# Substitutions in a minibinder against serine acetyltransferase

The target is serine acetyltransferase from Coriobacteriia.

Target sequence: MNECFKLYKAAHACTKGPKFVRPLAGVFRHLSQFLFACHIGSQAEIGDGCLFQHNGVGCVISEKAVIGKNCEFYQHVTVGTLRGGVPIIEDDVSIGANAVLLGNIVIHKGAKIGAGAVVLCDVPESATAVGVPARIIMTSEM

Starting minibinder: SEADELFALLSEEQRERFRRRMRAEIRALLKTGAVTEEDVRTEEFKEAIREMKRVYAEAILEMERN

All structures here, and the effect of every substitution on binding, are computed predictions rather than measurements.

## Step 1: A34Q

Predicted binding to the target, given A34Q, stays level. A34 sits in a binder loop and rests against target P23, and glutamine does the same. The longer, polar side chain is accommodated but finds no new partner, so the starting design remains the baseline.

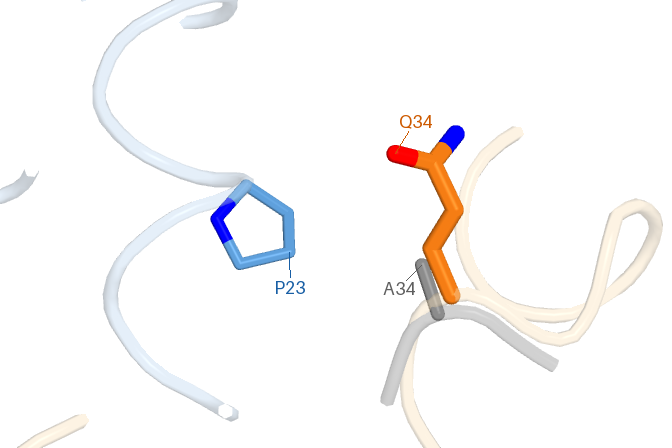
A34Q beside target P23, with the old side chain in gray, the new one in orange and the target in blue. Dashes in these pictures mark polar contacts in a single prediction; the text goes by what most predictions agree on, which may be fewer bonds.

## Step 2: R17K/L29F/R54Y

R17K/L29F/R54Y greatly weakens predicted binding. On binder helix 2, R17 grazes target F34 and L29 lies against target P23, while R54 on helix 4 sits near the like charge of target K6. The variant cannot be placed reliably on the target, so there are no new contacts to read. The phenylalanine may be too bulky beside the proline, but any of the three substitutions could be responsible. None is kept.

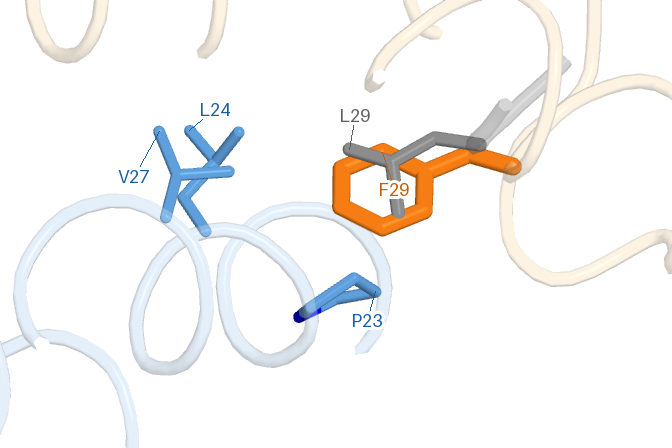
L29F with target P23, L24 and V27.

## Step 3: L29I

For this binder, L29I is predicted to hinder binding. Isoleucine still meets target P23, but packing changes elsewhere: binder E25, A34 and A48 lose it against target H30, P23 and F28, respectively, while binder V35 gains target F20 and binder Y56 gains target L31. Moving the branch closer to the backbone may alter how helix 2 seats, with effects across the interface. Leucine stays.

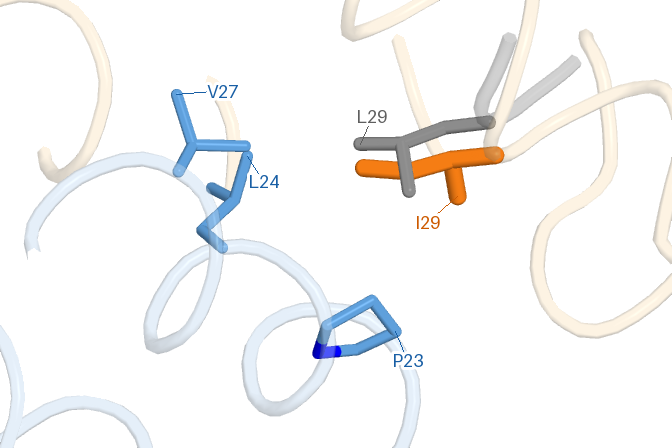
L29I with target P23, L24 and V27.

## Step 4: E25T

With E25T, predicted binding drops sharply. E25 extends from binder helix 2 to lie along target V27 and H30, and it hydrogen-bonds to the histidine. The threonine variant has no dependable bound arrangement. A short, beta-branched residue probably cannot span that distance, and it is also less at home in a helix. The baseline keeps its glutamate.

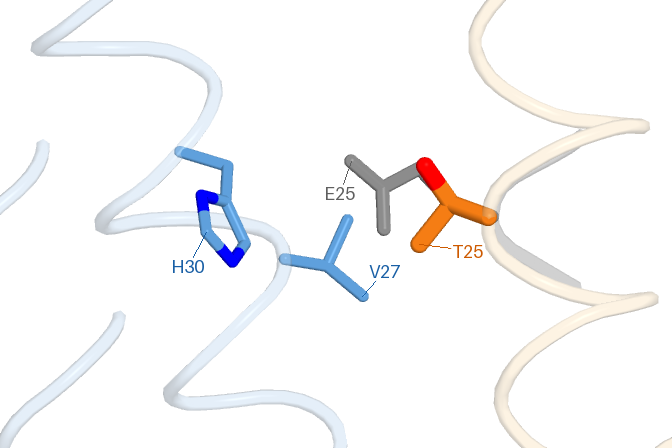
E25T with target V27 and H30.

## Step 5: L29Y

L29Y severely weakens modelled binding. Where the binder's leucine fits against target P23, tyrosine leaves the placement of the whole binder uncertain. I suspect there is too little room for a rigid ring. That makes L29F a plausible contributor in step 2, without clearing its companions. The baseline is unchanged.

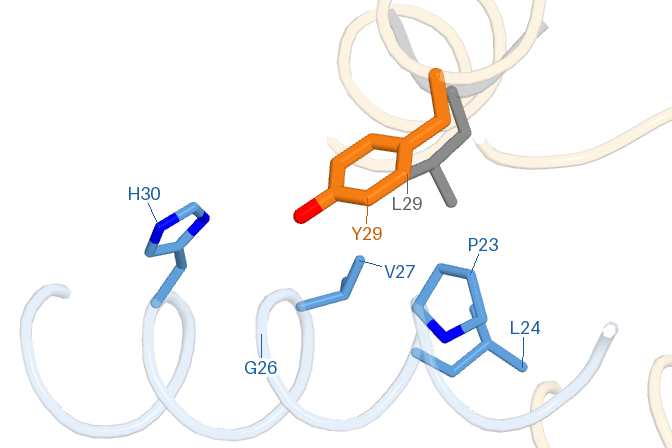
L29Y laid onto the baseline's pose, with target P23, L24, G26, V27 and H30.

## Step 6: A59N

A59N is expected to hinder binding. On binder helix 4, alanine touches target F36, and asparagine reaches target L35 as well. Binder V55 trades target E3 for L31 and binder Y56 picks up target F34, but the salt bridge from binder E58 to target K6 is lost. A polar amide is likely a poor match for these greasy neighbors, and it may nudge the helix. Alanine is retained.

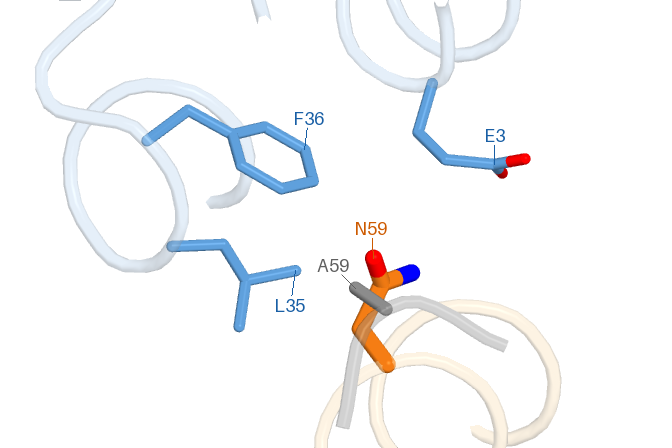
A59N with target E3, L35 and F36.

## Step 7: V55L

Given V55L, predicted binding rises substantially. Valine on binder helix 4 contacts target E3 and L7, whereas leucine contacts target K6, L7 and F28, bridging two helical segments. Binder Y56, A59 and I60 also settle against target L31, E3 and L35, respectively, although binder A48 loses target F28 and binder M52 loses target L31. Leucine's longer reach probably fills space that valine leaves open, and it is the better helix former. V55L enters the baseline.

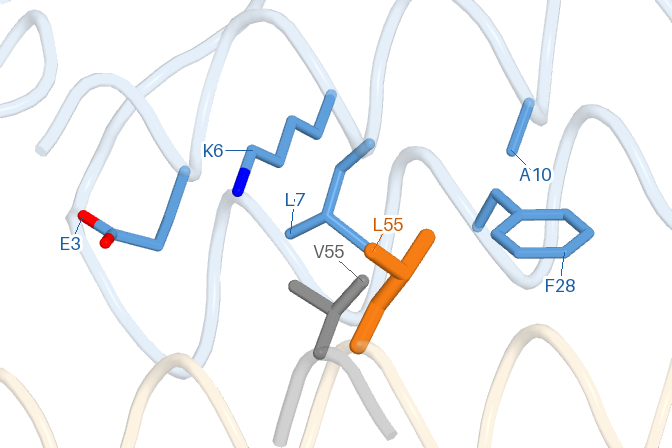
V55L with target E3, K6, L7, A10 and F28.

## Step 8: L29M

L29M greatly weakens the new baseline's computed binding. Methionine keeps the contact with target P23 and extends to L24. Around it, however, binder M22, E25 and V35 stop packing against target V27, H30 and P23, respectively. As with isoleucine, hydrophobicity is not enough, and leucine's particular shape seems to let its neighbors sit well. The substitution is discarded.

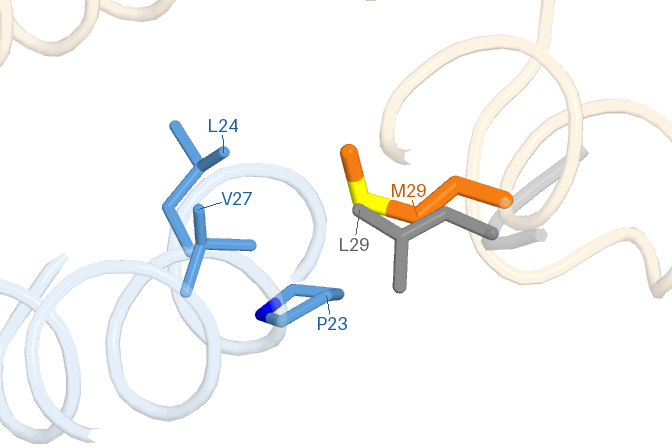
L29M with target P23, L24 and V27.

## Step 9: R21V

For this binder, R21V is predicted to hinder binding badly. Arginine on helix 2 lies against target F34, while valine makes no consistent contact with the target. The likely problem is reach: arginine offers a long aliphatic stem to the aromatic ring, and valine stops short despite being more hydrophobic. The baseline stands.

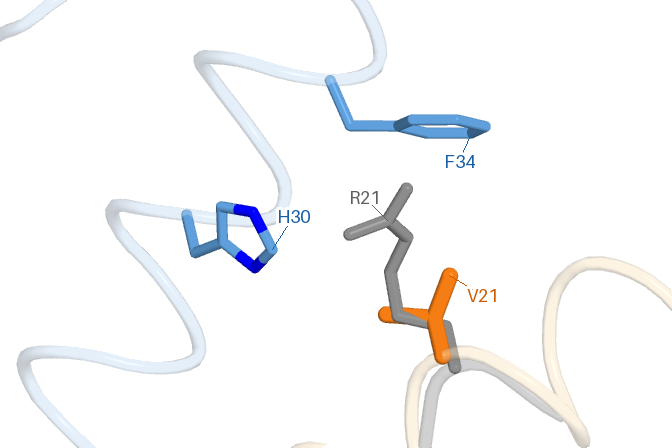
R21V with target H30 and F34.

## Step 10: M63R

Modelled binding stays about level with M63R. Near the end of binder helix 4, methionine leans on target F36, whereas arginine hydrogen-bonds to the backbone of target L35. Binder I60 meanwhile loses its contact with that leucine. The polar gain may roughly offset the lost packing, and M63R is not carried forward.

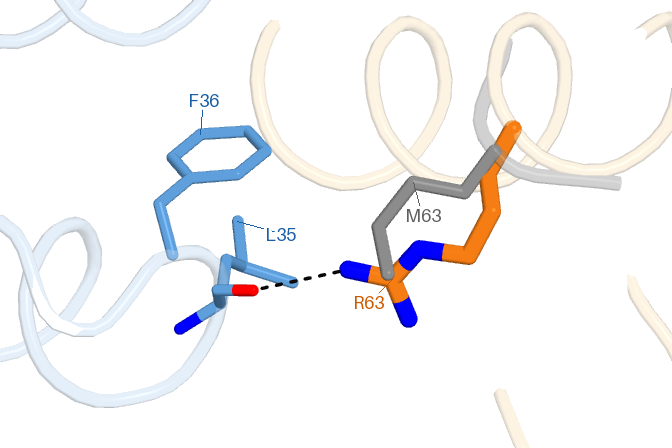
M63R with target L35 and F36.

## Step 11: R21M/M52A/E62K

R21M/M52A/E62K strengthens predicted binding. On helix 2, methionine preserves arginine's contact with target F34 and adds L31. On helix 4, M52A gives up target V27 but keeps F28. E62K turns a like-charge approach to target E3 into a salt bridge, though the lysine now lies near the positive target K6. Elsewhere, binder Y56 loses target L31.

Better hydrophobic coverage and better charge pairing are both reasonable explanations, and the alanine could be either helping or merely tolerated. The contributions cannot be separated, and all three substitutions join the baseline.

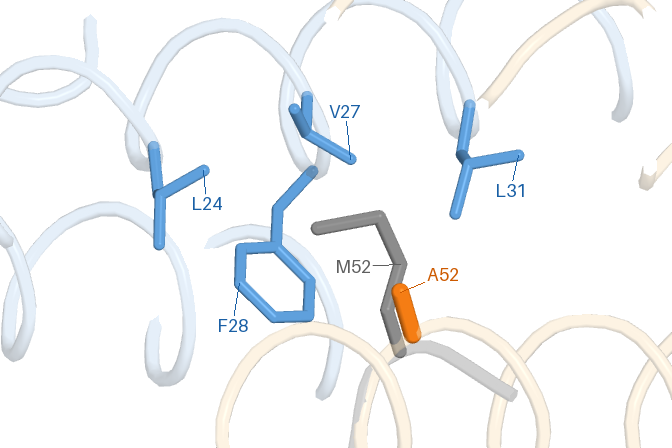
M52A with target L24, V27, F28 and L31.

## Step 12: A48I

A48I is predicted to help binding. Alanine on binder helix 4 only brushes target L24 and F28, while isoleucine packs against both and reaches target V21. Binder F18 also gains target L31, as binder T42 eases away from target F20. The larger side chain appears to occupy an underfilled hydrophobic patch, and A48I is added to the baseline.

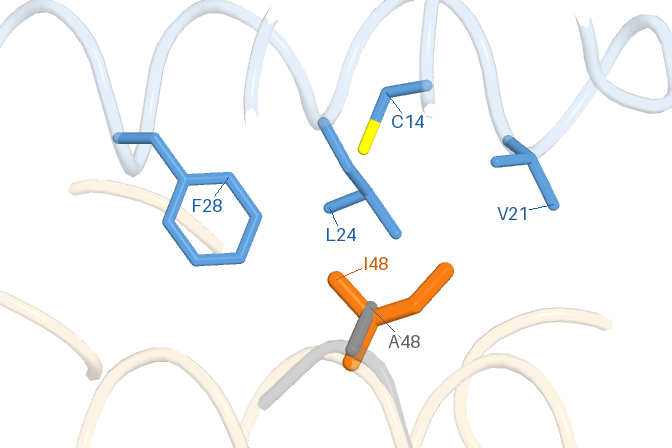
A48I with target C14, V21, L24 and F28.

## Step 13: A59G

Given A59G, computed binding holds roughly steady. Without its methyl group, this helix 4 residue hardly reaches target E3 and F36. Binder M63 gains target L35 and binder F18 loses target L31, while the like-charge approaches of binder E58 to target E3 and binder K62 to target K6 disappear. These shifts may cancel. Taken with A59N, the result suggests that smallness matters more here than the methyl contact itself. The baseline keeps alanine.

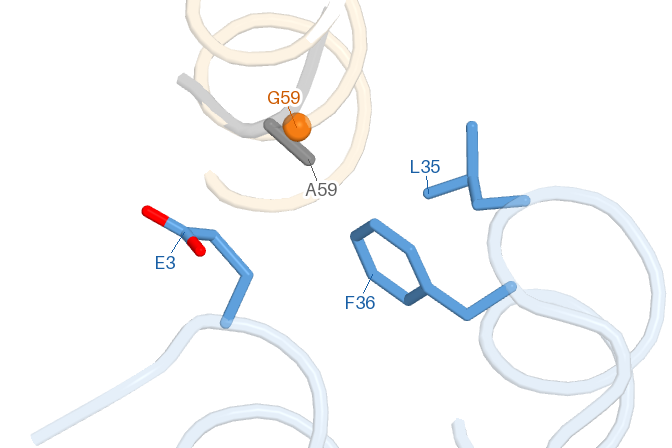
A59G with target E3, L35 and F36.

## Step 14: E25L/T42W/I48D

E25L/T42W/I48D drastically weakens predicted binding, leaving no trustworthy complex to inspect. Leucine cannot make the hydrogen bond that binder E25 forms with target H30. Tryptophan adds bulk to a binder loop that only skims target F20, and aspartate puts a charge where binder I48 meets target V21, L24 and F28. Burying a carboxylate and removing the hydrogen bond could both be costly, but neither is tested alone here. All three substitutions are dropped.

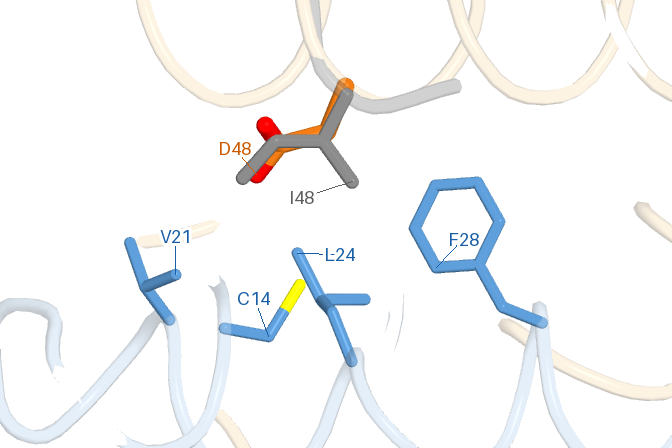
I48D laid onto the baseline's pose, with target C14, V21, L24 and F28.

## Step 15: E44L

For this binder, E44L is essentially binding-neutral in the prediction. Glutamate, early in helix 4, already rests on target F20, and leucine adds target V21. The extra hydrophobic contact brings no evident benefit, perhaps because it lies at the rim of the interface. E44 stays in the baseline.

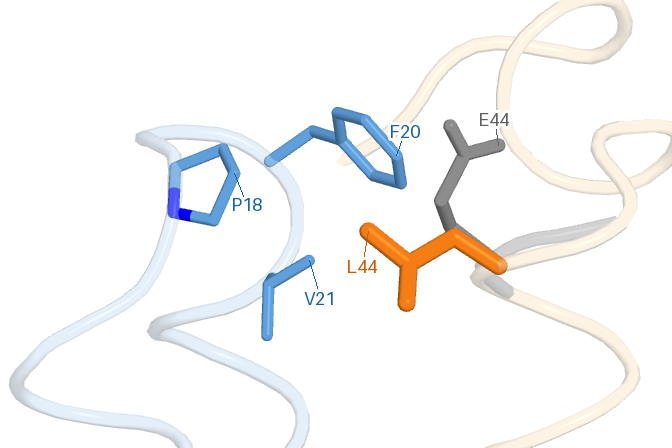
E44L with target P18, F20 and V21.

## Step 16: D39E

Expected binding stays level with D39E. Aspartate on binder helix 3 sits against target F20, and so does glutamate. With the same charge and the same partner, the additional methylene seems to matter little, and the substitution is not adopted.

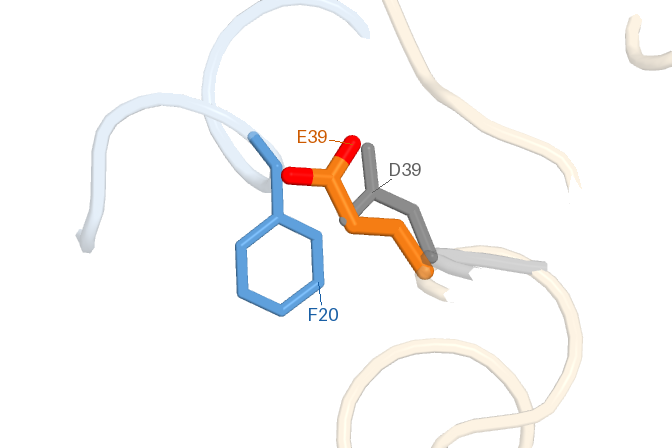
D39E with target F20.

## Step 17: Y56F

Y56F leaves predicted binding about unchanged. In the current baseline, this helix 4 tyrosine contacts target L31 and L35. Phenylalanine keeps both and also touches target F34. The ring presumably does the work, with little contribution from the hydroxyl. Tyrosine is retained.

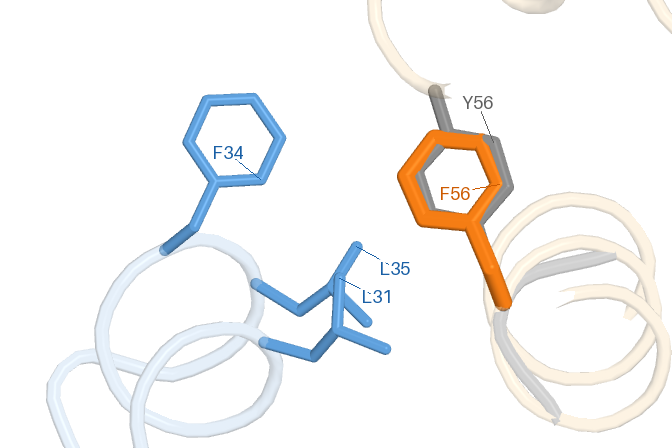
Y56F with target L31, F34 and L35.

## Step 18: F45L/L55F/M63Y

F45L/L55F/M63Y is predicted to hinder binding severely. All three sit on binder helix 4. F45L preserves contact with target F20 and L24, and L55F adds target A10 to K6, L7 and F28. M63Y keeps target F36, packs against target E3, and hydrogen-bonds to target E3 and N55. Binder L29, V35 and A59 gain packing too, but binder F18 loses target L31, and binder E58 loses both its salt bridge to target K6 and its like-charge approach to target E3.

These contacts do not readily explain so large a fall. The ring at binder position 55 might wedge the helices apart, but that is conjecture. The variant is set aside.

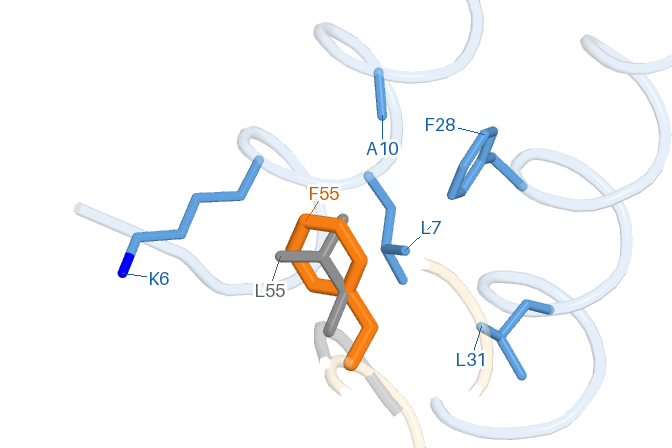
L55F with target K6, L7, A10, F28 and L31.

## The design with R21M/A48I/M52A/V55L/E62K

The best design overall is the baseline reached in step 12. Its predicted binding is far better than that of the starting design, and its interface is modelled with confidence.

Final sequence: SEADELFALLSEEQRERFRRMMRAEIRALLKTGAVTEEDVRTEEFKEIIREAKRLYAEAILKMERN

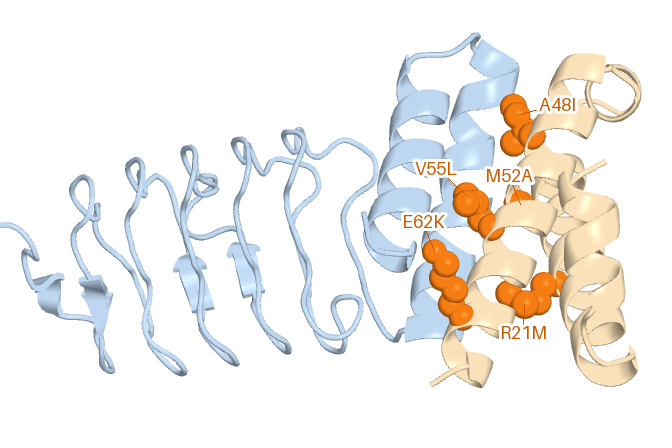
The final complex, with the target in pale blue, the binder in pale orange and the side chains of R21M/A48I/M52A/V55L/E62K as orange spheres.

## What this target wants from a binder

The predictions favor a binder whose helices 2 and 4 cover the target's hydrophobic helical face with well-sized aliphatic side chains. The clearest gains are leucine at binder position 55, spanning target K6, L7 and F28, and isoleucine at 48, against target V21, L24 and F28. Either tyrosine or phenylalanine at binder 56 covers target L31 and L35. Alanine at binder 52 and lysine at 62, the latter paired with target E3, are supported only in combination with R21M.

On helix 2, the predictions favor reach and shape. Binder position 21 suits a long side chain, arginine or methionine, that gets to target F34. Glutamate at binder 25 supplies packing and a hydrogen bond to target H30, and leucine at binder 29 outperforms every alternative tried against target P23.

They disfavor short, beta-branched residues at binder positions 21 and 25, a ring or a reshaped aliphatic chain at 29, and asparagine at 59, where alanine or glycine serves. A charge at 48 and a ring at 55 are also suspect, though only from combined substitutions. Binder positions 34, 39, 44 and 63 tolerate the single substitutions tried without benefiting from them. Throughout, an added contact is no guarantee of better predicted binding, so each side chain is best judged together with what happens to its neighbors.